Researcher: The target is bacterial tRNA pseudouridine(55) synthase, or possibly one domain of it: MVLNIYKPLGWTPLQALDALRKVRPELQDAKMTYAGRLDPMAEGVLVVLVGEAVHTKEEYTKLDKTYEADIMFGIGTDTHDLLGMPTIRAAQKITNEQLEEAIKNMHGEKEYAFPIYSSKPVEGKPLFQWARENRMHEIKTPTRLMCVQSMRVIERRSVTGLALQDVIKKNIGNVAGDFRQEAIVAQWNALLGEKEKEIFDVVRVTVQCGSGTYIRTLAHTIGRQLGADAILARLVRTSVGPYAIGDSLRFDNKKQVEDANDSK

The starting nanobody, numbered sequentially rather than by an antibody scheme, is: QVQLVESGGGLVQPGGSLRLSCAASGFTFEMYSMNWYRQVPGQGLEWVTSIDEYGGTYYADSVKGRFTVSRDNPKSTVSLQMNSLKPEDTGVYYCMAFNPYLGDEDHWGQGTQVTVSS

A model of the two together, with the target as the first chain:
């Protein structure tokens, strides 16, 4: 059996499986796994494999995906999303023409650097070990291929530092598990507390891409092409192969949070 | 309390096989990369293999083709199938969990002994 469920923002995939078991009592004792993880700050389609289908996980993980993503300019984080330690760079003005050119340049199969905390080995040890030792300058950062089939701007807006503080508190506050949320929120508040009236540019895009495409990396790369810091402020997976978000099994958000906490 | 508990070590003849397991608790397992390191007698700690938070696998050149790492996120376990074992594979094998989001948090098991001797 293959199920299409909606993973809420802030949940782990396993918490979504636990909620599914409670809504579908016939699945309480079934073997279940998910194909293709979602980050804590991501939401949307999660493909769930039940019973004998758990053995087909690799096949479903390799399916193409579609996303709706918000890219925020003027702030960087070490994770390239909101759930990381922020640094603020000087604000820059990005024209619509510059943005469309950067989006156009993202299309196709291209090489991207691995994130510095990746497990990709270099000279006999993982890249994250080089980063932890402050020895990244002794190596060449490895790359991988990612494929963007299409990317299109659907909305562009401005947000104030004050409005952003509210988004940060809400979205990080919903994250389950230990990701040092208190320290992250404190740093965001410290940086934005002096910038309440400052304007940050936010661009919403749709992305169609192959498996193994890290939308956080695409957001960071677009920023670099524009001479700016950029991070992923919102991510919704809208499809995995034939499984669309409109067909996803949804849970009551209040009940889902209570069920996730009880599943401990 | 974060815990990583390795098992499956032992004595085996050259060419033999062992399967190590690491049971994890007390953290959000599915979000961490899982790693195997070994302490070889007379040498330092050596990276052996990783399985990242996306399920991608990576191997040291010395074990590639002989070792297979896997993870079971619902059960919070990582496994290491070791085939065609050599005397130079002898050592204490440690399970390690690394948080790629923060870059500064890791957890270590207490290790399991693997001895390859004729």
């Amino acid at each position: 059996m293959v199920l299409n469920i909606y993973k809420p923002l802030g949940w782990t995939p396993l918490q979504a499986l636990d909620a599914l078991r409670k809504v579908r009592p016939e699945l309480q004792d079934a073997k279940m796994t998910y194909a293709g993880r979602l980050d804590p700050m991501a939401e949307g389609v999660l493909v769930v494999l039940v019973g004998e289908a758990v053995h087909t996980k690799e096949e479903y993980t390799k399916l193409d995906k579609t996303y709706e993503a918000d890219i925020m300019f003027g702030i960087g984080t070490d994770t390239h999303d909101l759930l990381g330690m922020p640094t603020i760079r000087a604000a820059q003005k990005i024209t619509n023409e510059q943005l469309e050119e950067a989006i156009k340049n993202m299309h196709g199969e291209k090489e991207y650097a691995f994130p510095i905390y990746s497990s990709k080995p270099v000279e006999g040890k993982p890249l994250f070990q080089w980063a932890r030792e402050n020895r990244m300058h002794e190596i060449k950062t490895p790359t991988r291929l990612m494929c963007v089939q299409s990317m299109r701007v659907i909305e562009r807006r401005s947000v104030t530092g004050l409005a952003l503080q509210d988004v940060i508190k809400k979205n990080i506050g919903n994250v389950a598990g230990d990701f040092r949320q208190e320290a992250i929120v404190a740093q965001w508040n410290a940086l934005l507390g002096e910038k309440e009236k400052e304007i940050f540019d936010v661009v919403r895009v749709t992305v169609q891409c192959g498996s193994g495409t890290y939308i956080r990396t695409l957001a960071h790369t677009i920023g670099r092409q524009l001479g700016a810091d950029a991070i992923l402020a919102r991510l919704v997976r809208t499809s995995v192969g034939p499984y669309a978000i409109g067909d996803s099994l949804r849970f009551d958000n209040k009940k889902q949070v209570e069920d996730a906490n009880d599943s401990k | 309390q974060v815990q990583l508990v390795e098992s499956g070590g032992g004595l085996v003849q050259p060419g033999g096989s062992l399967r190590l397991s690491c049971a994890a608790s007390g953290f959000t397992f599915e979000m961490y990369s899982m790693n195997w390191y070994r302490q070889v007698p007379g040498q330092g700690l050596e990276w052996v293999t990783s399985i990242d938070e996306y399920g991608g696998t990576y191997y040291a050149d010395s074990v590639k083709g002989r070792f297979t790492v896997s993870r079971d996120n619902p059960k919070s376990t990582v496994s290491l199938q070791m085939n065609s074992l050599k005397p130079e594979d002898t050592g204490v094998y440690y399970c390690m969990a690394f948080n790629p989001y923060l870059g500064d948090e890791d957890h270590w098991g207490q290790g399991t002994q693997v001895t390859v001797s004729s």

Modeller: Every structure and outcome here is a computed prediction, with no experiment to confirm it.

Researcher: The first round changes the binder's glycine 103 to proline, in CDR3. What happens?

Modeller: The glycine only grazes target Tyr117 and Arg132. Predicted binding is improved, and this becomes the current lead. Proline rests against target Tyr117 and Arg180, and its backbone hydrogen-bonds to Arg132. The backbone of binder Tyr101 also gains a bond to target Arg180. The ring probably steadies the loop while adding contact surface.

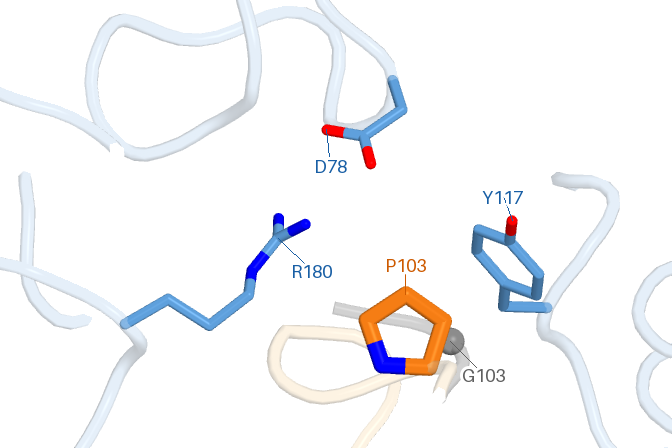
Glycine 103 to proline near target Asp78, Tyr117 and Arg180, with the old residue gray, the new one orange and target residues blue. In every panel, a dashed line is a polar contact in that particular model; the text counts only contacts that most of the models share.

Researcher: What about its neighbor, leucine 102 to asparagine?

Modeller: Leucine lies against target Asp178, Phe179 and Arg180. Predicted binding is essentially unchanged, so leucine stays. Asparagine keeps the Arg180 contact, loses Phe179 and hydrogen-bonds to Asp178, whose backbone also bonds to binder Asn99. The polar gains seem to offset the lost packing.

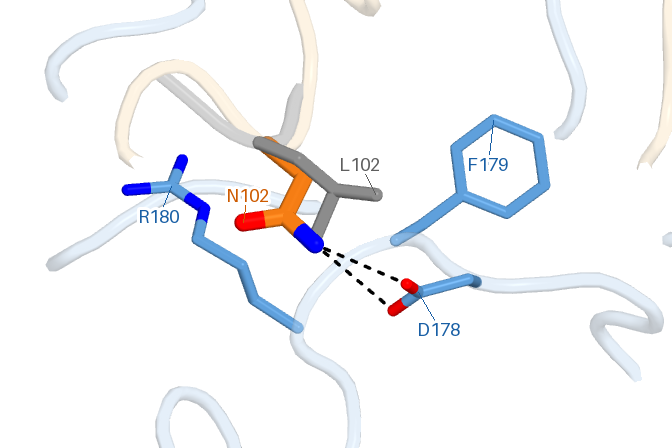
Leucine 102 to asparagine beside target Asp178, Phe179 and Arg180.

Researcher: And threonine 28 to isoleucine, in CDR1?

Modeller: Threonine only brushes target Thr12, Gly177 and Phe179. The calculation has no real preference, and the current lead stands. Isoleucine sits more fully against those residues, but extra nonpolar contact here apparently adds little.

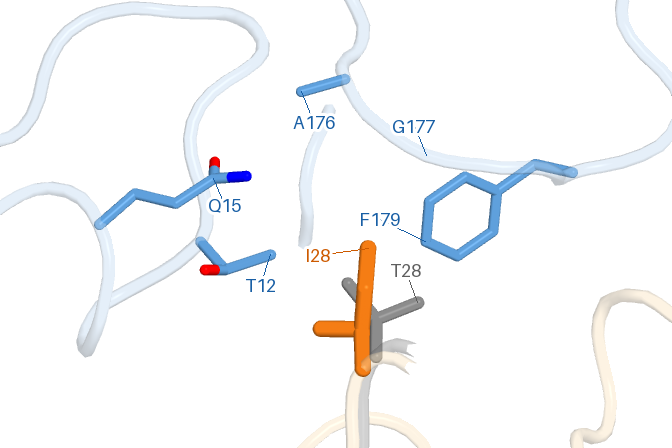
Threonine 28 to isoleucine near target Thr12, Gly177 and Phe179.

Researcher: How does glutamate 30 to aspartate fare in the same loop?

Modeller: Glutamate hydrogen-bonds to target Thr12, Tyr34 and the backbone of Leu14. The substitution is favored by the calculation and carried forward. Aspartate keeps the Thr12 and Leu14 bonds, though not the one to Tyr34, and binder Thr28 settles against target Phe179. Leu14 lies at the start of a target helix, where exposed backbone amides suit a negative charge. The shorter acid may hold CDR1 closer.

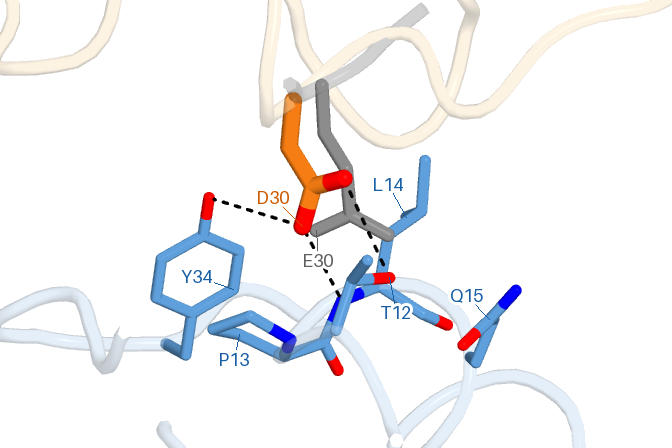
Glutamate 30 to aspartate with target Thr12, Leu14 and Tyr34.

Researcher: In CDR2, what does tyrosine 58 to leucine do?

Modeller: Tyrosine lies along the target loop at Ser119, Lys120 and Pro121. Predicted binding is reduced, so tyrosine remains. Leucine reaches the same residues, while binder Thr28 loses contact with target Phe179. A flat aromatic ring may cover this loop better than a branched chain.

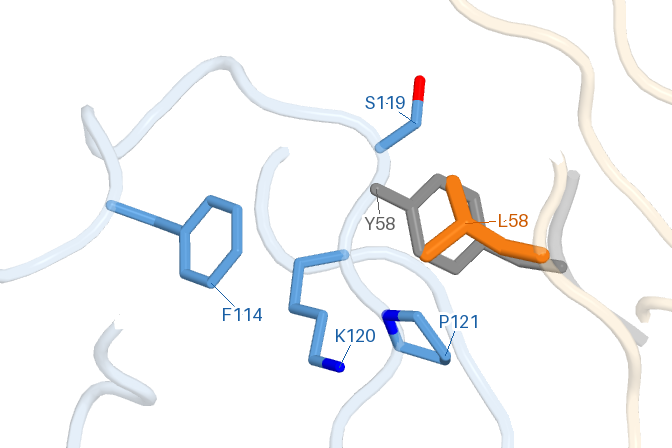
Tyrosine 58 to leucine beside target Ser119, Lys120 and Pro121.

Researcher: The next round combines methionine 31 to phenylalanine, tyrosine 54 to leucine and proline 103 to asparagine, one in each CDR. What follows?

Modeller: Met31 touches target Thr12, Arg37, Pro40 and Phe179. Tyr54 meets target Arg37 and Tyr214, and Pro103 meets target Tyr117, Arg132 and Arg180. The calculation strongly disfavors the combination, and it is dropped. Phenylalanine adds target Pro13 and Asp39, leucine loses Arg37, and asparagine hydrogen-bonds to Tyr117 and Arg132 but loses Arg180. Binder Asp30 also loses its bond to target Thr12. Crowding or a looser CDR3 could contribute, but no single substitution can be blamed.

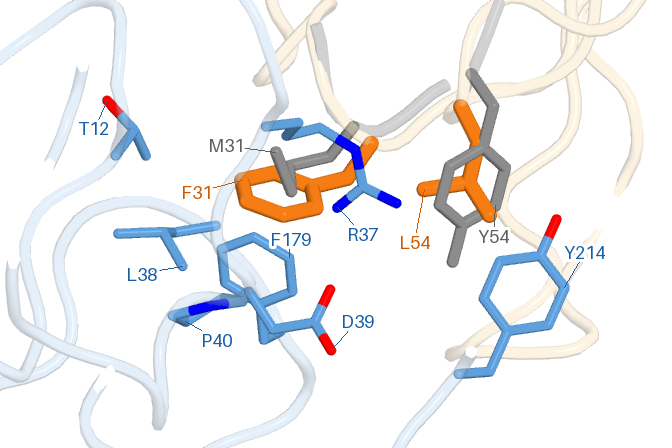
Methionine 31 to phenylalanine and tyrosine 54 to leucine among target Thr12, Arg37, Pro40, Phe179 and Tyr214.

Researcher: What about tyrosine 54 to isoleucine on its own?

Modeller: This CDR2 tyrosine leans on target Arg37 and Tyr214. Predicted binding is reduced, leaving the current lead in place. Isoleucine touches both, so the contacts alone don't explain the result. An aromatic face may suit the arginine and the neighboring ring better.

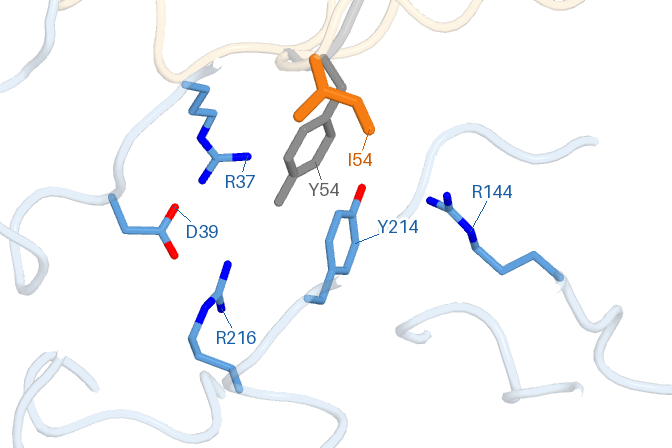
Tyrosine 54 to isoleucine near target Arg37, Tyr214 and Arg216.

Researcher: And tyrosine 101 to valine, in CDR3?

Modeller: Tyrosine nestles among target Pro40, Thr79, Asp81, Leu83 and Phe179, hydrogen-bonding to Asp81 and, through its backbone, to Arg180. Predicted binding is greatly reduced, and tyrosine is kept. Valine retains only the Phe179 contact and the backbone bond, and binder Thr28, Asp30 and Leu102 lose contacts too. Valine is probably too short to fill this pocket, and it has no hydroxyl to offer.

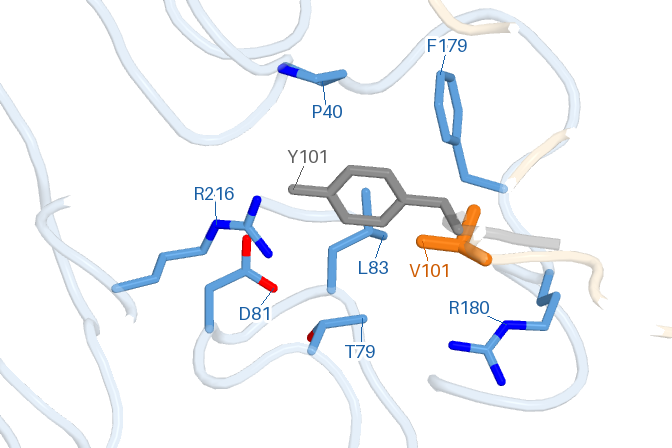
Tyrosine 101 to valine among target Pro40, Thr79, Asp81, Leu83 and Phe179.

Researcher: What comes of phenylalanine 29 to asparagine in CDR1, with proline 103 to isoleucine and glutamate 105 to aspartate in CDR3?

Modeller: Phe29 hardly reaches target Leu14, Pro103 contacts target Tyr117, Arg132 and Arg180, and Glu105 sits near the like charge of target Asp178. This set is strongly disfavored by the calculation and left behind. Asn29 remains marginal, Ile103 loses target Arg180, and Asp105 finds no stable partner. Binder Tyr101 also loses packing against target Asp81. Removing the phenylalanine or proline might unsettle the loops, though their effects aren't separated.

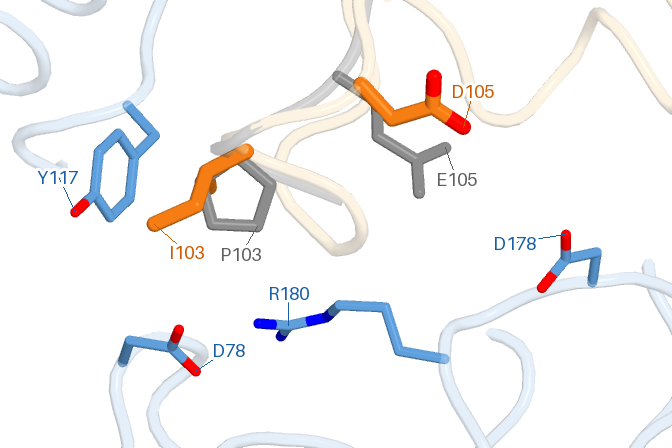
Proline 103 to isoleucine and glutamate 105 to aspartate near target Tyr117, Asp178 and Arg180.

Researcher: Another round joins tyrosine 54 to tryptophan, tyrosine 58 to methionine and aspartate 106 to glutamine. How does it compare?

Modeller: In CDR2, Tyr54 contacts target Arg37 and Tyr214, and Tyr58 covers target Ser119 through Pro121. In CDR3, Asp106 forms a salt bridge with target Arg132. Predicted binding is reduced, and none is retained. Tryptophan keeps the same partners, methionine loses Lys120, and glutamine touches Arg132 without the salt bridge. Losing the ring at 58 would fit the earlier leucine result, but the cause isn't isolated.

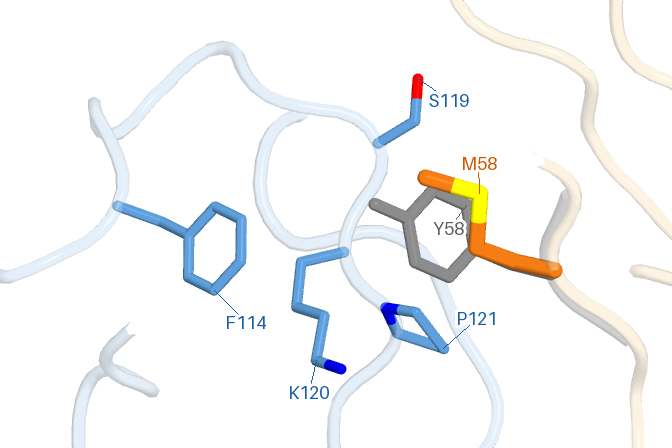
Tyrosine 58 to methionine beside target Ser119, Lys120 and Pro121.

Researcher: Back in CDR1, what about threonine 28 to aspartate?

Modeller: Threonine now rests on target Thr12 and Phe179. With predicted binding about the same, the current lead stays. Aspartate keeps Thr12 and trades Phe179 for a hydrogen bond to target Gln15, while binder Asp30 loses its bond to target Thr12. Given the isoleucine result too, this position looks tolerant.

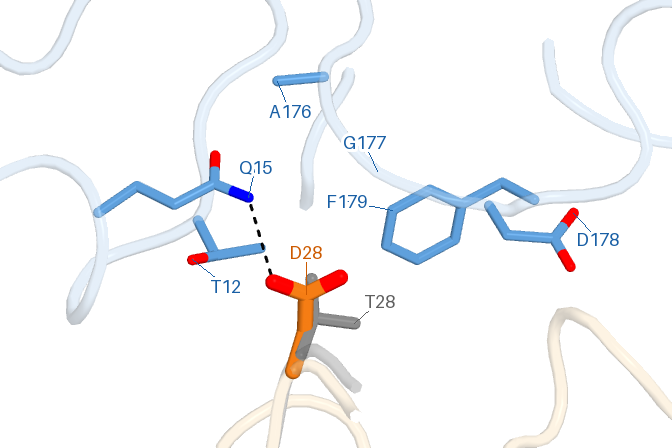
Threonine 28 to aspartate near target Thr12, Gln15 and Phe179.

Researcher: What happens with glycine 56 to aspartate in CDR2, plus leucine 102 to asparagine and aspartate 106 to serine in CDR3?

Modeller: Gly56 has no consistent target contact, Leu102 lies along target Asp178 through Arg180, and Asp106 pairs with target Arg132. The calculation favors the combination, which becomes the current lead. Asp56 skims target Arg144, Asn102 hydrogen-bonds to target Asp178, and Ser106 hydrogen-bonds to target Arg132. Binder Asn99 again bonds to the backbone of Asp178. Asn102 alone was neutral in an earlier lead, so the gain may come from the other substitutions or from their interplay. The salt bridge appears dispensable in this setting.

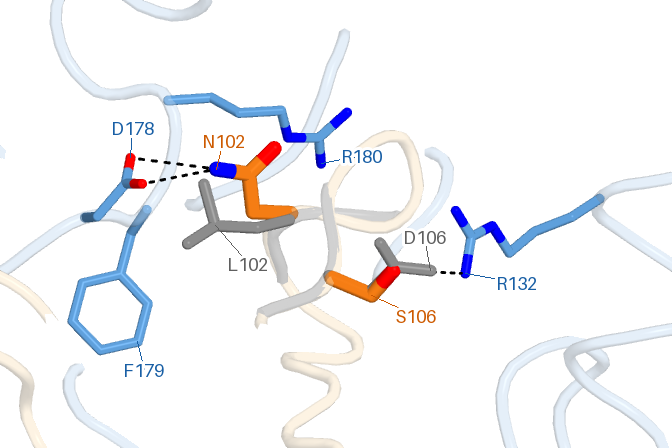
Leucine 102 to asparagine and aspartate 106 to serine with target Arg132, Asp178, Phe179 and Arg180.

Researcher: And serine 33 to phenylalanine, in CDR1?

Modeller: Serine hydrogen-bonds to target Ser119. Predicted binding is sharply reduced, so serine stays. The variant cannot be placed reliably on the target, which leaves its contacts unknown. The large ring probably doesn't fit where the small hydroxyl does.

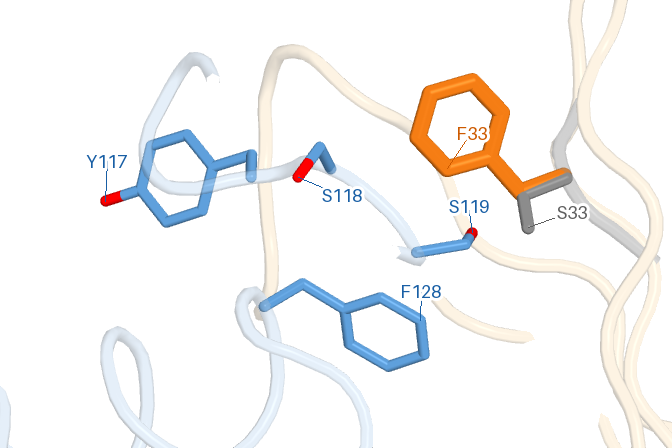
Serine 33 to phenylalanine, overlaid on the earlier design's pose, near target Tyr117, Ser119 and Phe128.

Researcher: What does aspartate 30 to asparagine do in that loop?

Modeller: In the current lead, aspartate hydrogen-bonds to target Thr12, Tyr34 and the Leu14 backbone. The substitution is heavily disfavored by the calculation and is not kept. Asparagine loses those bonds and touches only target Pro13. Contacts shift elsewhere too: binder Tyr54 and Tyr101 bond to target Asp39, while binder Asn102 loses its bond to target Asp178. Both acids engage the start of the helix and the similarly shaped amide makes none of their bonds, so charge is probably what matters.

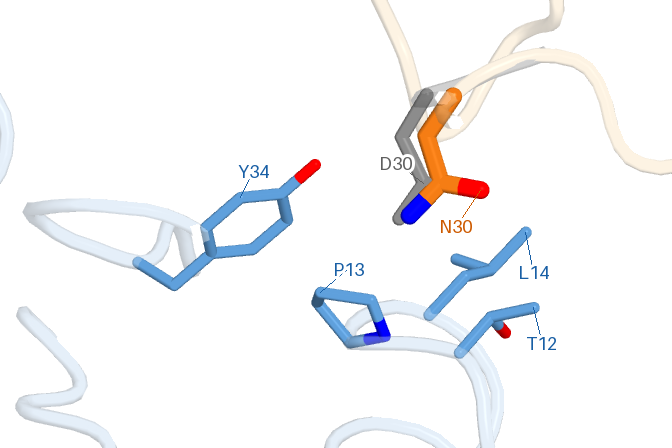
Aspartate 30 to asparagine with target Thr12, Pro13, Leu14 and Tyr34.

Researcher: Which design comes out best overall?

Modeller: It carries glutamate 30 to aspartate, glycine 56 to aspartate, leucine 102 to asparagine, glycine 103 to proline and aspartate 106 to serine. Predicted binding is greatly improved over the start, and the interface is modelled with confidence. Its sequence is: QVQLVESGGGLVQPGGSLRLSCAASGFTFDMYSMNWYRQVPGQGLEWVTSIDEYGDTYYADSVKGRFTVSRDNPKSTVSLQMNSLKPEDTGVYYCMAFNPYNPDESHWGQGTQVTVSS

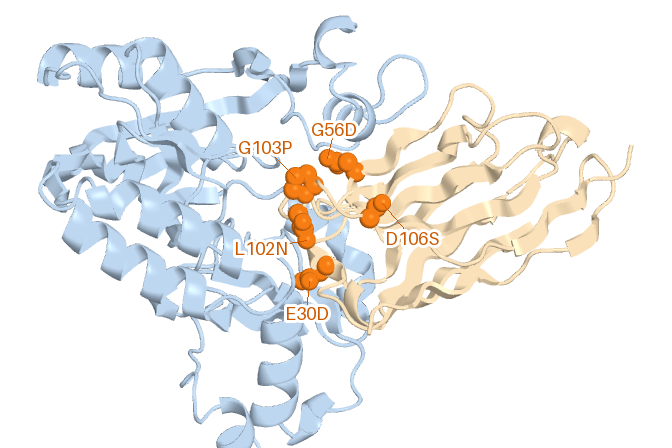
The whole final complex, with the target pale blue, the binder pale orange and side chains that differ from the start as orange spheres.

Researcher: So what does this target want from a binder?

Modeller: The predictions favor an acid at binder position 30, preferably aspartate, facing the backbone of target Leu14. In CDR3 they favor tyrosine at 101, filling the pocket by target Asp81 and Phe179, and proline at 103 against target Tyr117 and Arg180. They also prefer a small serine at 33, tyrosine at 54 beside target Arg37 and Tyr214, and tyrosine at 58 along target Ser119 through Pro121.

Binder positions 28 and 102 accept either polar or nonpolar residues among those tried, while Asp56 and Ser106 are supported only in combination with Asn102. The predictions argue against neutralizing position 30, adding bulk at 33, or replacing the tyrosines at 54, 58 and 101 with smaller aliphatic side chains.